# Reading a minibinder's interface with a mycobacterial amidase

The binder covers a surface made mostly of loops, where a nonpolar patch lies beside a run of acidic residues. This surface belongs to our target, an amidase from Mycobacterium sp. 852002-40037_SCH5390672.

Target sequence: MLRKQPAAVLAVSVLLLAACSQSRPVATTAAPTTAMSTAPAAPVHGNQVAIDGFAFEPASVTVAAGTTVTWTNRDEEPHTVAASDGSFHSPGMGTGATFAHTFSTAGTFDYVCSIHPMMRGTVVVTG

Starting minibinder, 63 residues: QPRRIRRYLRRMRRFMSEEQFARLERFANDLIARKGSDSEDTMEELYRKFAEIYNESERLKAQ

A model of the two together, with the target as the first chain:
Amino acid sequence: MLRKQPAAVLAVSVLLLAACSQSRPVATTAAPTTAMSTAPAAPVHGNQVAIDGFAFEPASVTVAAGTTVTWTNRDEEPHTVAASDGSFHSPGMGTGATFAHTFSTAGTFDYVCSIHPMMRGTVVVTG
Amino acid sequence: QPRRIRRYLRRMRRFMSEEQFARLERFANDLIARKGSDSEDTMEELYRKFAEIYNESERLKAQ
Repeated sequence: MLRKQPAAVLAVSVLLLAACSQSRPVATTAAPTTAMSTAPAAPVHGNQVAIDGFAFEPASVTVAAGTTVTWTNRDEEPHTVAASDGSFHSPGMGTGATFAHTFSTAGTFDYVCSIHPMMRGTVVVTG
Repeated sequence: QPRRIRRYLRRMRRFMSEEQFARLERFANDLIARKGSDSEDTMEELYRKFAEIYNESERLKAQ
């Protein structure tokens, strides 16, 4: 019996903010042309990793010791989160499944998807 | 002609050389002939074959 999943996407965002005068008026309206322009990418949370498009996003996350990191599978295909040193291994994660691991000790923890081994990520734990 | 297998092969192509992909595709065609569907068991065999082909290539690059 096998795990299933479909996909989700997380993109790195560019910060654009000049907040000093929030009352700057938008000119009257011609404006469906802004549809592609400046929608920010979904924010990257410091302890959350999306699995999307056969990739971990972000590929590297840095957290303090004691932090719980949560992975969410947004792909149609099943994935795992498997530490290269063997210290943690998720079950198969179907679409929308989450896996969480608390990193108690400082170090660098490389991991892969054991189903799709080209998928690589890293958690850097400071201490 | 299983839709899940075709979709998976399309998505894996960018991670494989032409030679690797041809190996995966041949295995997928044989798998279809033997099993006749893209059931979960069938997909599991295909996932394992992808990992086998990929890992073999990585070991050879490391030599």

On the binder's first helix, Arg7, Tyr8 and Arg11 face the target's acidic Asp75, Glu76 and Glu77, while Met12 and Phe15 cover target Phe54 and Met118. The binder's third helix lies across target Pro78 and the stretch from Ile115 to Met118.

Every structure and binding outcome here is a computed prediction, not a measurement. Each variant mutates the parent, meaning the best binder so far, and is compared with it.

## Variant 1

Should we prioritize Arg11His + Arg14Phe + Tyr47Ile + Ala51Asn when choosing binders to make?

Result: No, predicted binding falls sharply.

In the parent, Arg11 forms salt bridges with target Asp75 and Glu77, and Arg14 hydrogen-bonds to the backbone of target Gly53. The variant has no reliable pose. Losing those polar links may contribute, but the third helix changes too.

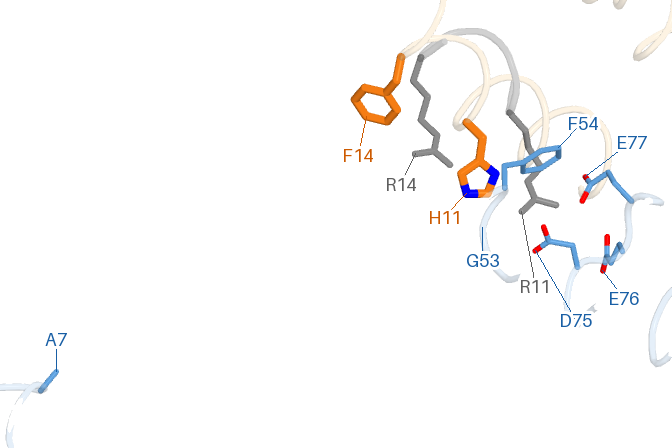
Arg11His and Arg14Phe near target Gly53, Phe54, Asp75 and Glu77, with old side chains gray, new ones orange and target residues blue. The close-ups each come from a single predicted structure, whose polar contacts are dashed; the text goes by what most predictions agree on, which may be fewer bonds.

## Variant 2

Good or bad for binding: Met12Trp + Arg14Met + Glu40Lys + Glu44Pro?

Result: Bad, by a large predicted margin.

The parent's Met12 rests against target Phe54 and Met118, whereas its Glu40 and Glu44 make no steady contact. Tryptophan might crowd the patch and proline might disrupt the third helix, though no dependable pose emerges to support either idea.

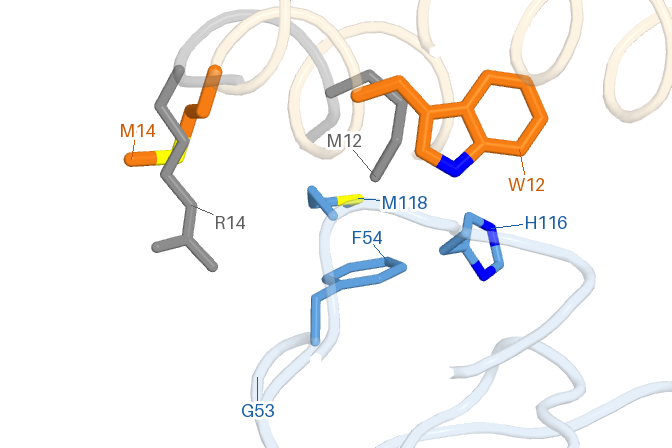
Met12Trp and Arg14Met laid onto the parent's pose, near target Gly53, Phe54 and Met118.

## Variant 3

True or false: Phe15Ile + Tyr54Trp weakens binding?

Result: True, predicted binding is much weaker.

Ile15 still meets target Phe54 and Met118, but the binder's Trp54 keeps only target Met118, giving up Pro117. The first helix also loses its links to target Asp75 and Gly53. Both replacements are hydrophobic, so shape probably matters too.

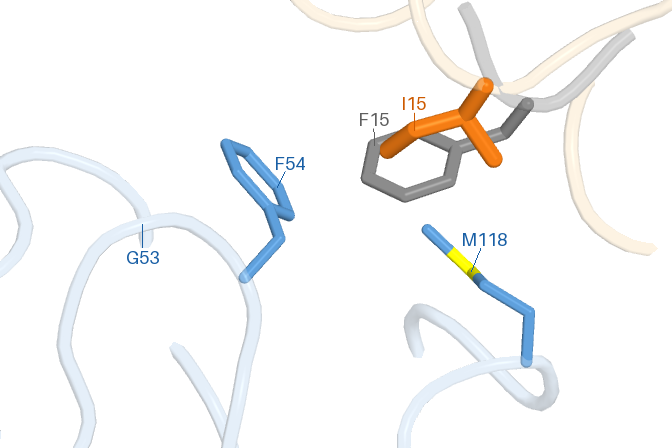
Phe15Ile beside target Gly53, Phe54 and Met118.

## Variant 4

Up, down or flat: binding after Arg14Ala + Phe15Val?

Result: Down, steeply, in the prediction.

Ala14 cannot supply arginine's hydrogen bond to target Gly53, and the short Val15 reaches target Met118 but no longer Phe54. Binder Met12 also shifts from target Met118 to His116. Either mutation could loosen this end of the helix.

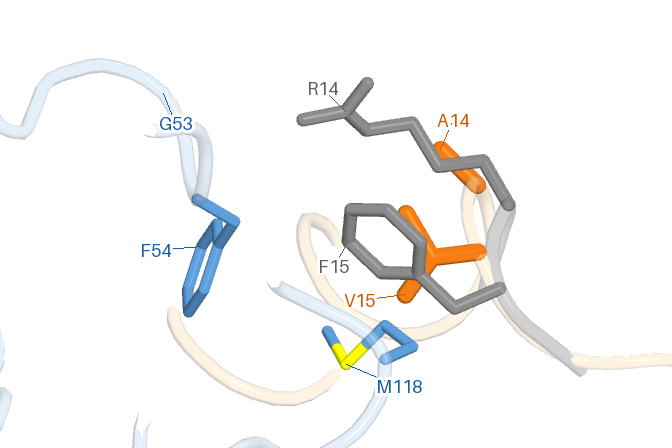
Phe15Val and Arg14Ala with target Gly53, Phe54 and Met118.

## Variant 5

Does Arg7Tyr + Met12Leu + Phe15Trp + Tyr54Leu deserve priority?

Result: No, computed binding drops a long way.

Tyr7 only grazes the target's acidic loop, where arginine forms a salt bridge with Glu76. Leu12 keeps target Phe54 but loses Met118. Although the binder's Trp15 and Leu54 retain their partners, the pose moves and the hydrogen bond to target Gly53 disappears.

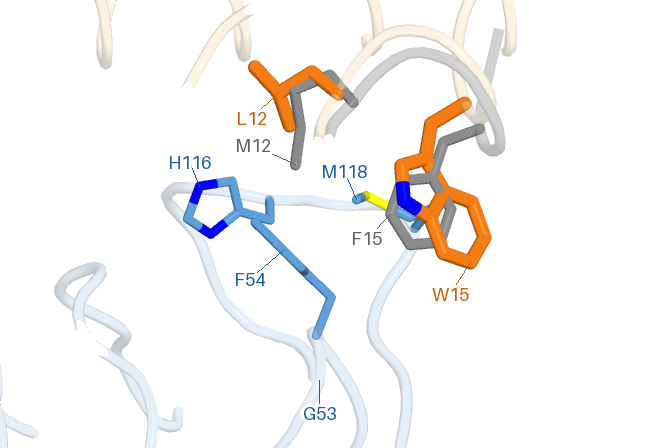
Phe15Trp and Met12Leu near target Phe54, His116 and Met118.

## Variant 6

Is Tyr8Leu + Phe15Glu good or bad for binding?

Result: Very bad, the model predicts.

The parent's Tyr8 lies against target Glu77 and His116 and hydrogen-bonds to the histidine, which leucine's side chain cannot do. Glu15 would bring a charge to nonpolar target Phe54 and Met118. Both are plausible costs, though the variant's placement is uncertain.

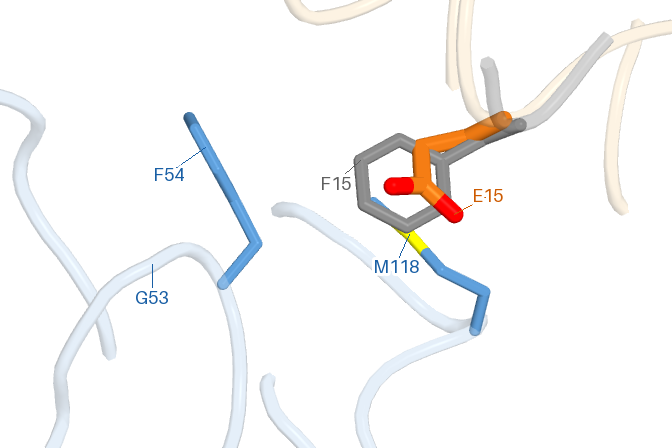
Phe15Glu overlaid on the parent's pose, beside target Gly53, Phe54 and Met118.

## Variant 7

True or false: Phe15Val + Glu44Trp makes a weaker binder?

Result: True, it is predicted to be weaker.

Val15 again loses target Phe54, and the links to target Asp75 and Gly53 vanish. Trp44 reaches target Pro78 and Ile115 from a position that has no steady contact in the parent. That added packing may offset part of the loss.

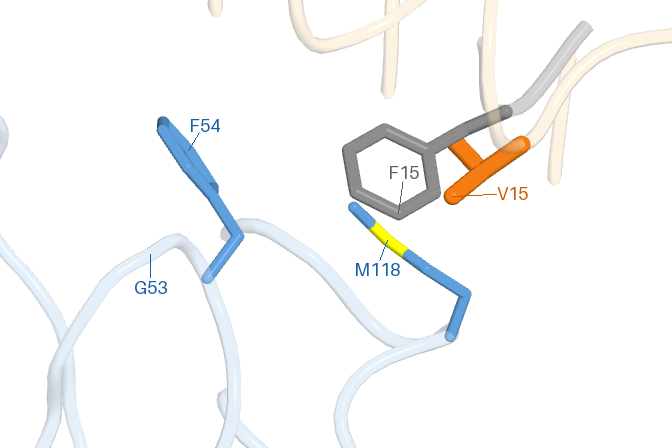
Phe15Val with target Gly53, Phe54 and Met118.

## Variant 8

Does binding go up, go down or stay flat after Ser39Gly + Tyr47Arg?

Result: Up, in the prediction, and both mutations carry forward into the new parent.

Arg47 preserves tyrosine's packing against target Pro78 and Ile115 and adds a salt bridge to Glu77, as suits a long side chain with a charged tip. Binder Met12 gains target His116, while binder Arg11 loses its salt bridges. Gly39 sits in a loop without steady target contact, but could affect how the helices settle, so neither mutation earns sole credit.

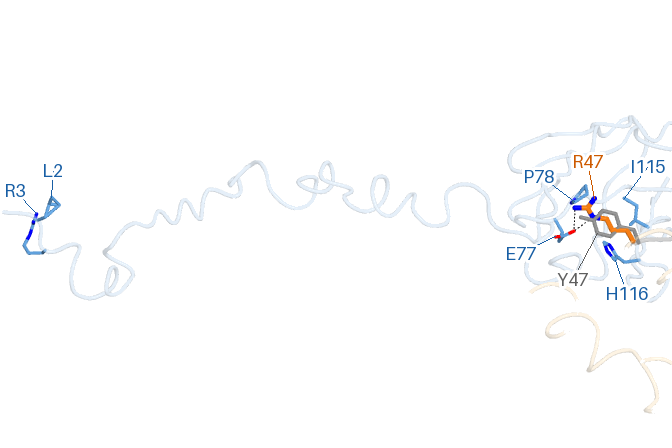
Tyr47Arg among target Glu77, Pro78, Ile115 and His116.

## Variant 9

Should Tyr8Leu + Phe15Asp be high on our list to make?

Result: No, expected binding falls sharply.

This pair removes the rings that meet target Glu77 and His116 on one side and Phe54 and Met118 on the other. No trustworthy pose results. Aspartate, like glutamate, is probably costly to pull out of water onto a nonpolar patch.

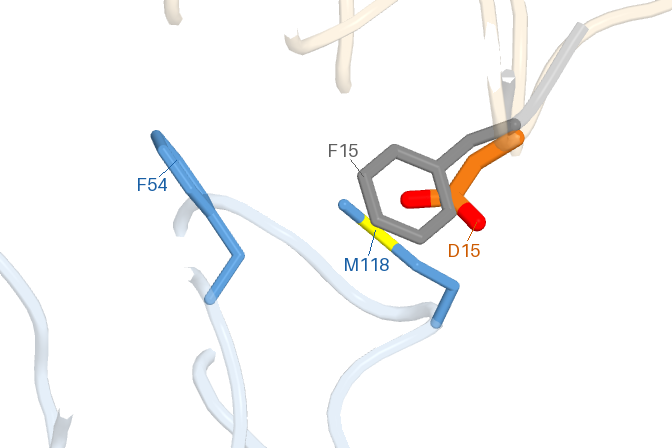
Phe15Asp placed on the parent's pose, beside target Phe54 and Met118.

## Variant 10

Good or bad for binding: Arg47His + Phe50Tyr + Tyr54Leu + Asn55Ala?

Result: Bad, with a large computed loss.

All four positions line the binder's third helix, which runs from target Glu77 to Pro117 and Met118. Histidine, shorter and mostly neutral, is unlikely to maintain Arg47's salt bridge. Without a reliable pose, however, we cannot divide the blame.

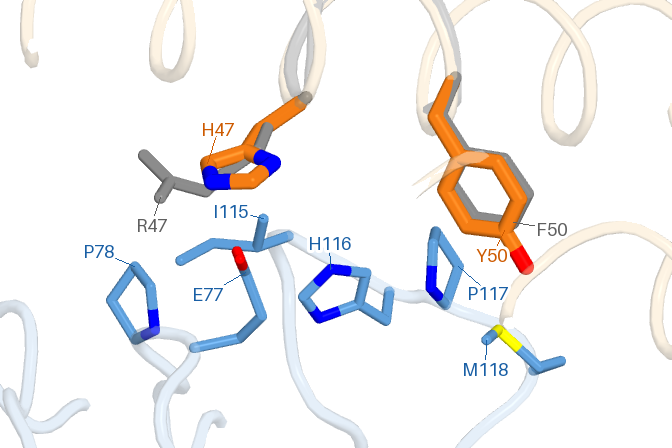
Phe50Tyr and Arg47His laid onto the parent's pose, near target Glu77, Pro78, His116 and Met118.

## Variant 11

True or false: Arg7Met + Arg14Lys + Ala51Phe + Asn55Asp weakens binding?

Result: True, modelled binding is far weaker.

Met7 lacks the charge that pairs with target Glu76. The parent's Ala51 and Asn55 sit against target Pro117, where a bulky ring or an acid may fit poorly. The variant cannot be placed with confidence, so these remain inferences.

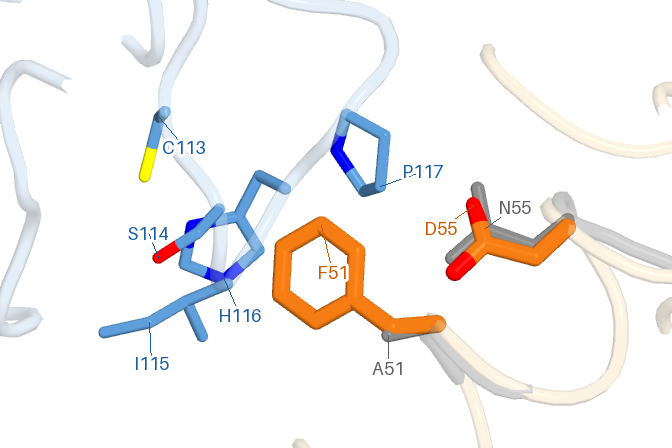
Ala51Phe and Asn55Asp overlaid on the parent's pose, near target Ile115, His116 and Pro117.

## Variant 12

Up, down or flat: binding after Arg47Lys + Phe50Tyr?

Result: Far down, according to the model.

Both mutations look conservative, yet no convincing pose remains. Lysine may not reproduce arginine's fit across target Glu77, Pro78 and Ile115. Tyrosine adds a hydroxyl where the parent's Phe50 meets target His116 and Met118, possibly burying it without a partner.

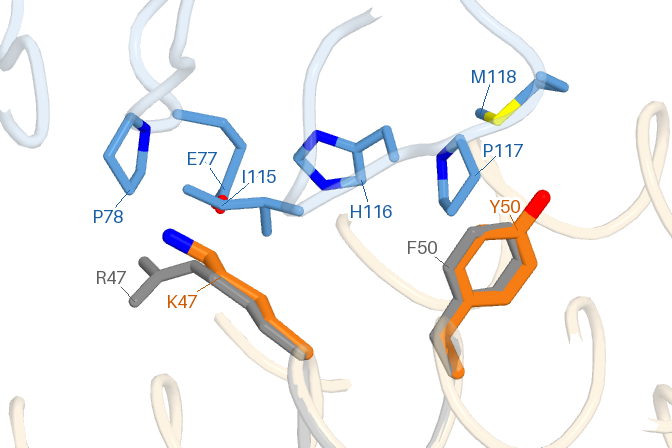
Phe50Tyr and Arg47Lys placed on the parent's pose, near target Glu77, Ile115, His116 and Met118.

## Variant 13

Would you prioritize Arg7Phe + Arg11Ile + Phe50Ile + Asn55Leu?

Result: Deprioritize it, since predicted binding falls greatly.

Phe7 loses the salt bridge to target Glu76, and Ile50 leaves target His116 and only brushes Met118. Ile11 and Leu55 keep their packing, but binder Met12 and Arg14 both lose contacts. Gains elsewhere, including a salt bridge from binder Arg4 to target Glu77, apparently cannot compensate.

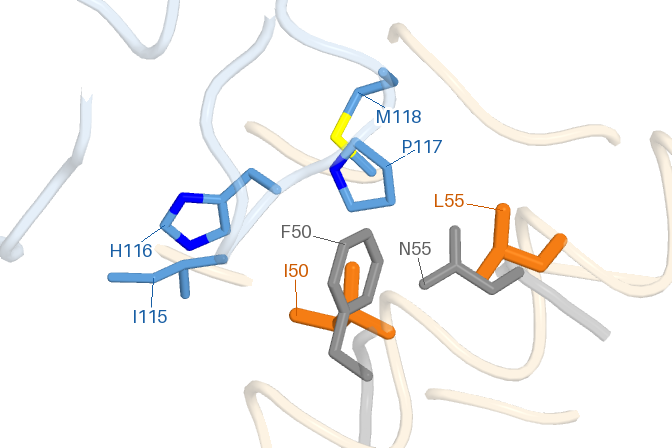
Phe50Ile and Asn55Leu beside target His116, Pro117 and Met118.

## Variant 14

Is Glu44Ala + Arg47Tyr good or bad for binding?

Result: Neither. Predicted binding is about the same, and the parent stays.

Tyr47 lies against target Glu77, Pro78 and Ile115 without a salt bridge, while binder Arg7 picks one up with that glutamate, perhaps compensating. Ala44 has no steady contact. Since tyrosine serves about equally here, we should hesitate to credit Arg47 alone for variant 8.

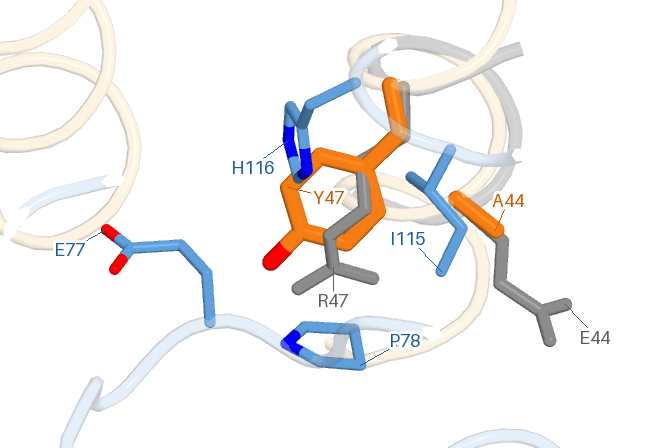
Arg47Tyr and Glu44Ala with target Glu77, Pro78, Ile115 and His116.

## Variant 15

True or false: Lys35Arg + Ser37Asp + Glu44Ala + Asn55Leu makes a weaker binder?

Result: False. It is predicted to bind more strongly, and all four mutations pass into the new parent.

Only binder position 55 touches the target steadily, meeting Pro117 before and after. Nonpolar leucine plausibly suits that proline ring better than asparagine does. The other mutations might act through the binder's fold or charge, and the unchanged contacts do not settle the cause.

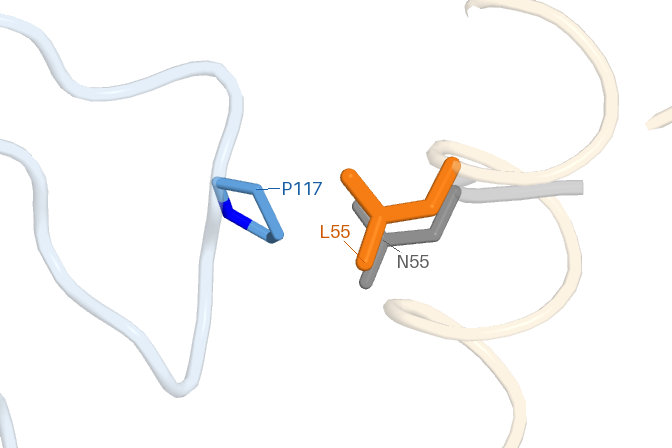
Asn55Leu beside target Pro117.

## Variant 16

Up, down or flat: binding after Tyr8His + Phe15Pro + Phe50Leu + Ala51Asn?

Result: Down, by a wide computed margin.

The parent's Tyr8, Phe15 and Phe50 together cover target Phe54, His116 and Met118, and all three change at once. Proline may also distort the first helix. The pose is too uncertain to tell us which contacts survive.

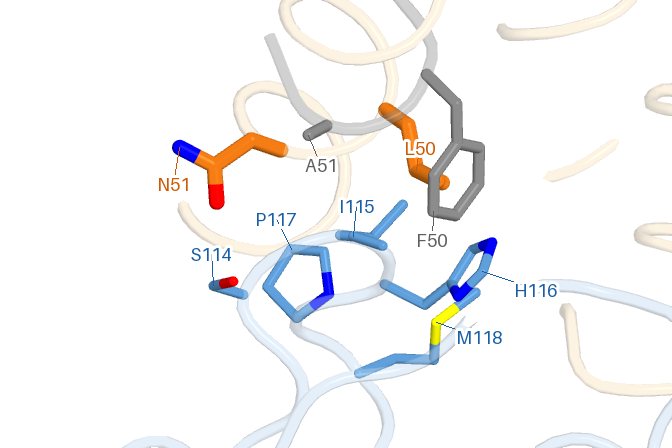
Phe50Leu and Ala51Asn near target His116, Pro117 and Met118.

## Variant 17

Should we give Tyr8Ile + Phe15Asp priority?

Result: No, modelled binding drops heavily.

Isoleucine cannot replace Tyr8's hydrogen bond to target His116, and aspartate would again face nonpolar target Phe54 and Met118. As in variants 6 and 9, no dependable pose appears and the two effects cannot be separated.

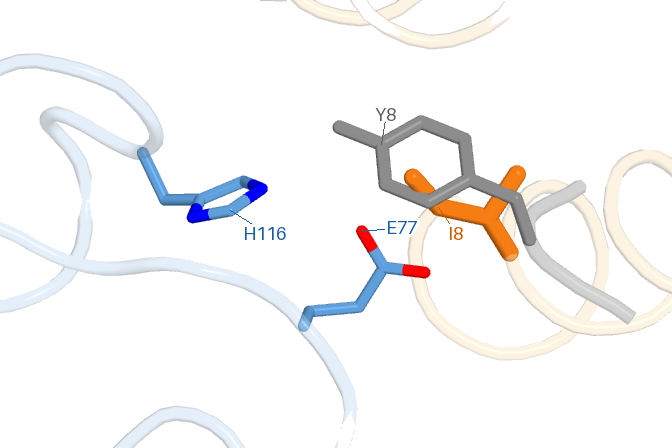
Tyr8Ile laid onto the parent's pose, beside target Glu77 and His116.

## Variant 18

Good or bad for binding: Arg7Lys + Met12Gln + Arg14Phe + Ala51Glu?

Result: Bad, and the predicted loss is large.

The parent's Met12 nestles among target Phe54, His116 and Met118, and its Ala51 meets target Pro117. Polar replacements probably suit these sites poorly, and Phe14's ring cannot hydrogen-bond to target Gly53. The new contacts remain unresolved.

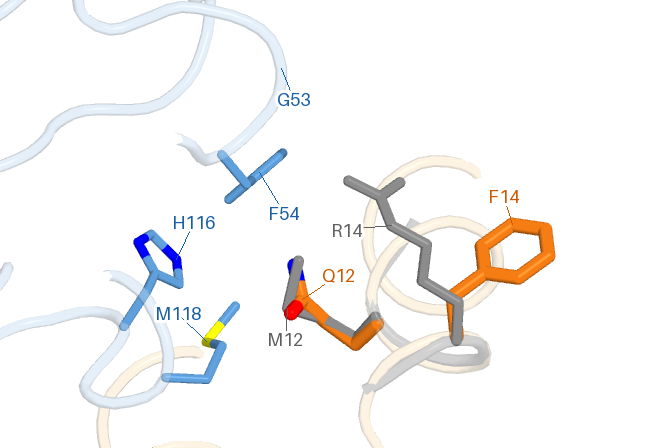
Met12Gln and Arg14Phe overlaid on the parent's pose, near target Gly53, Phe54, His116 and Met118.

## Variant 19

True or false: Phe15Glu + Leu55Asp weakens binding?

Result: True, binding is expected to be much weaker.

Acids replace the side chains covering target Phe54, Met118 and Pro117, and the model finds no reliable placement. Lost hydrophobic packing is a likely cause, perhaps worsened by adding negative charge near an acidic surface.

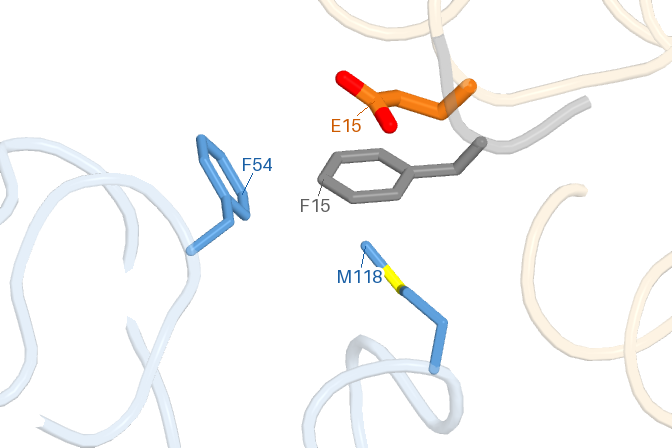
Phe15Glu placed on the parent's pose, beside target Phe54 and Met118.

## What does this target want from a binder?

The best design is variant 15, which carries Lys35Arg + Ser37Asp + Ser39Gly + Glu44Ala + Tyr47Arg + Asn55Leu. It is predicted to bind far better than the start, with a confidently modelled interface.

Final sequence: QPRRIRRYLRRMRRFMSEEQFARLERFANDLIARRGDDGEDTMAELRRKFAEIYLESERLKAQ

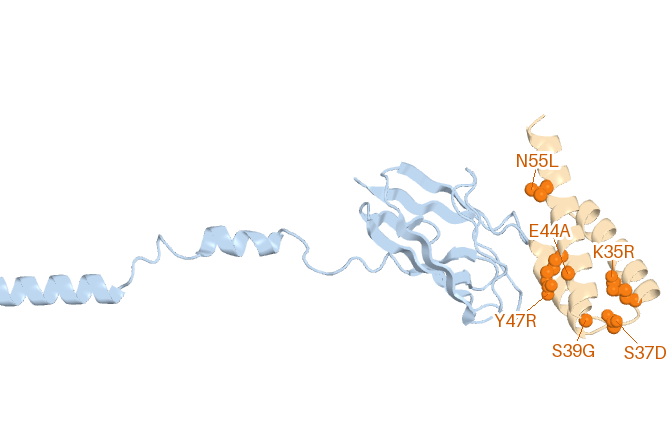
The final complex, with the target pale blue, the binder pale orange and side chains that differ from the start as orange spheres.

The predictions favor a hydrophobic core, with binder Met12, Phe15, Phe50 and Tyr54 surrounding target Met118 and its neighbors, and a small Ala51 and nonpolar Leu55 against target Pro117. At the rim, they favor binder Arg7 pairing with target Glu76, and binder Tyr8 and Arg14 hydrogen-bonding to target His116 and Gly53, respectively. Binder Arg11 adds packing against target Phe54, and either arginine or tyrosine at binder position 47 can cover target Pro78 and Ile115.

They disfavor acids facing the nonpolar patch, prolines within the contacting helices, and replacement of binder Tyr8, Phe15 or Phe50, even by similar residues. Because every variant combines mutations, these preferences are inferred from patterns across variants, and none is isolated to a single position.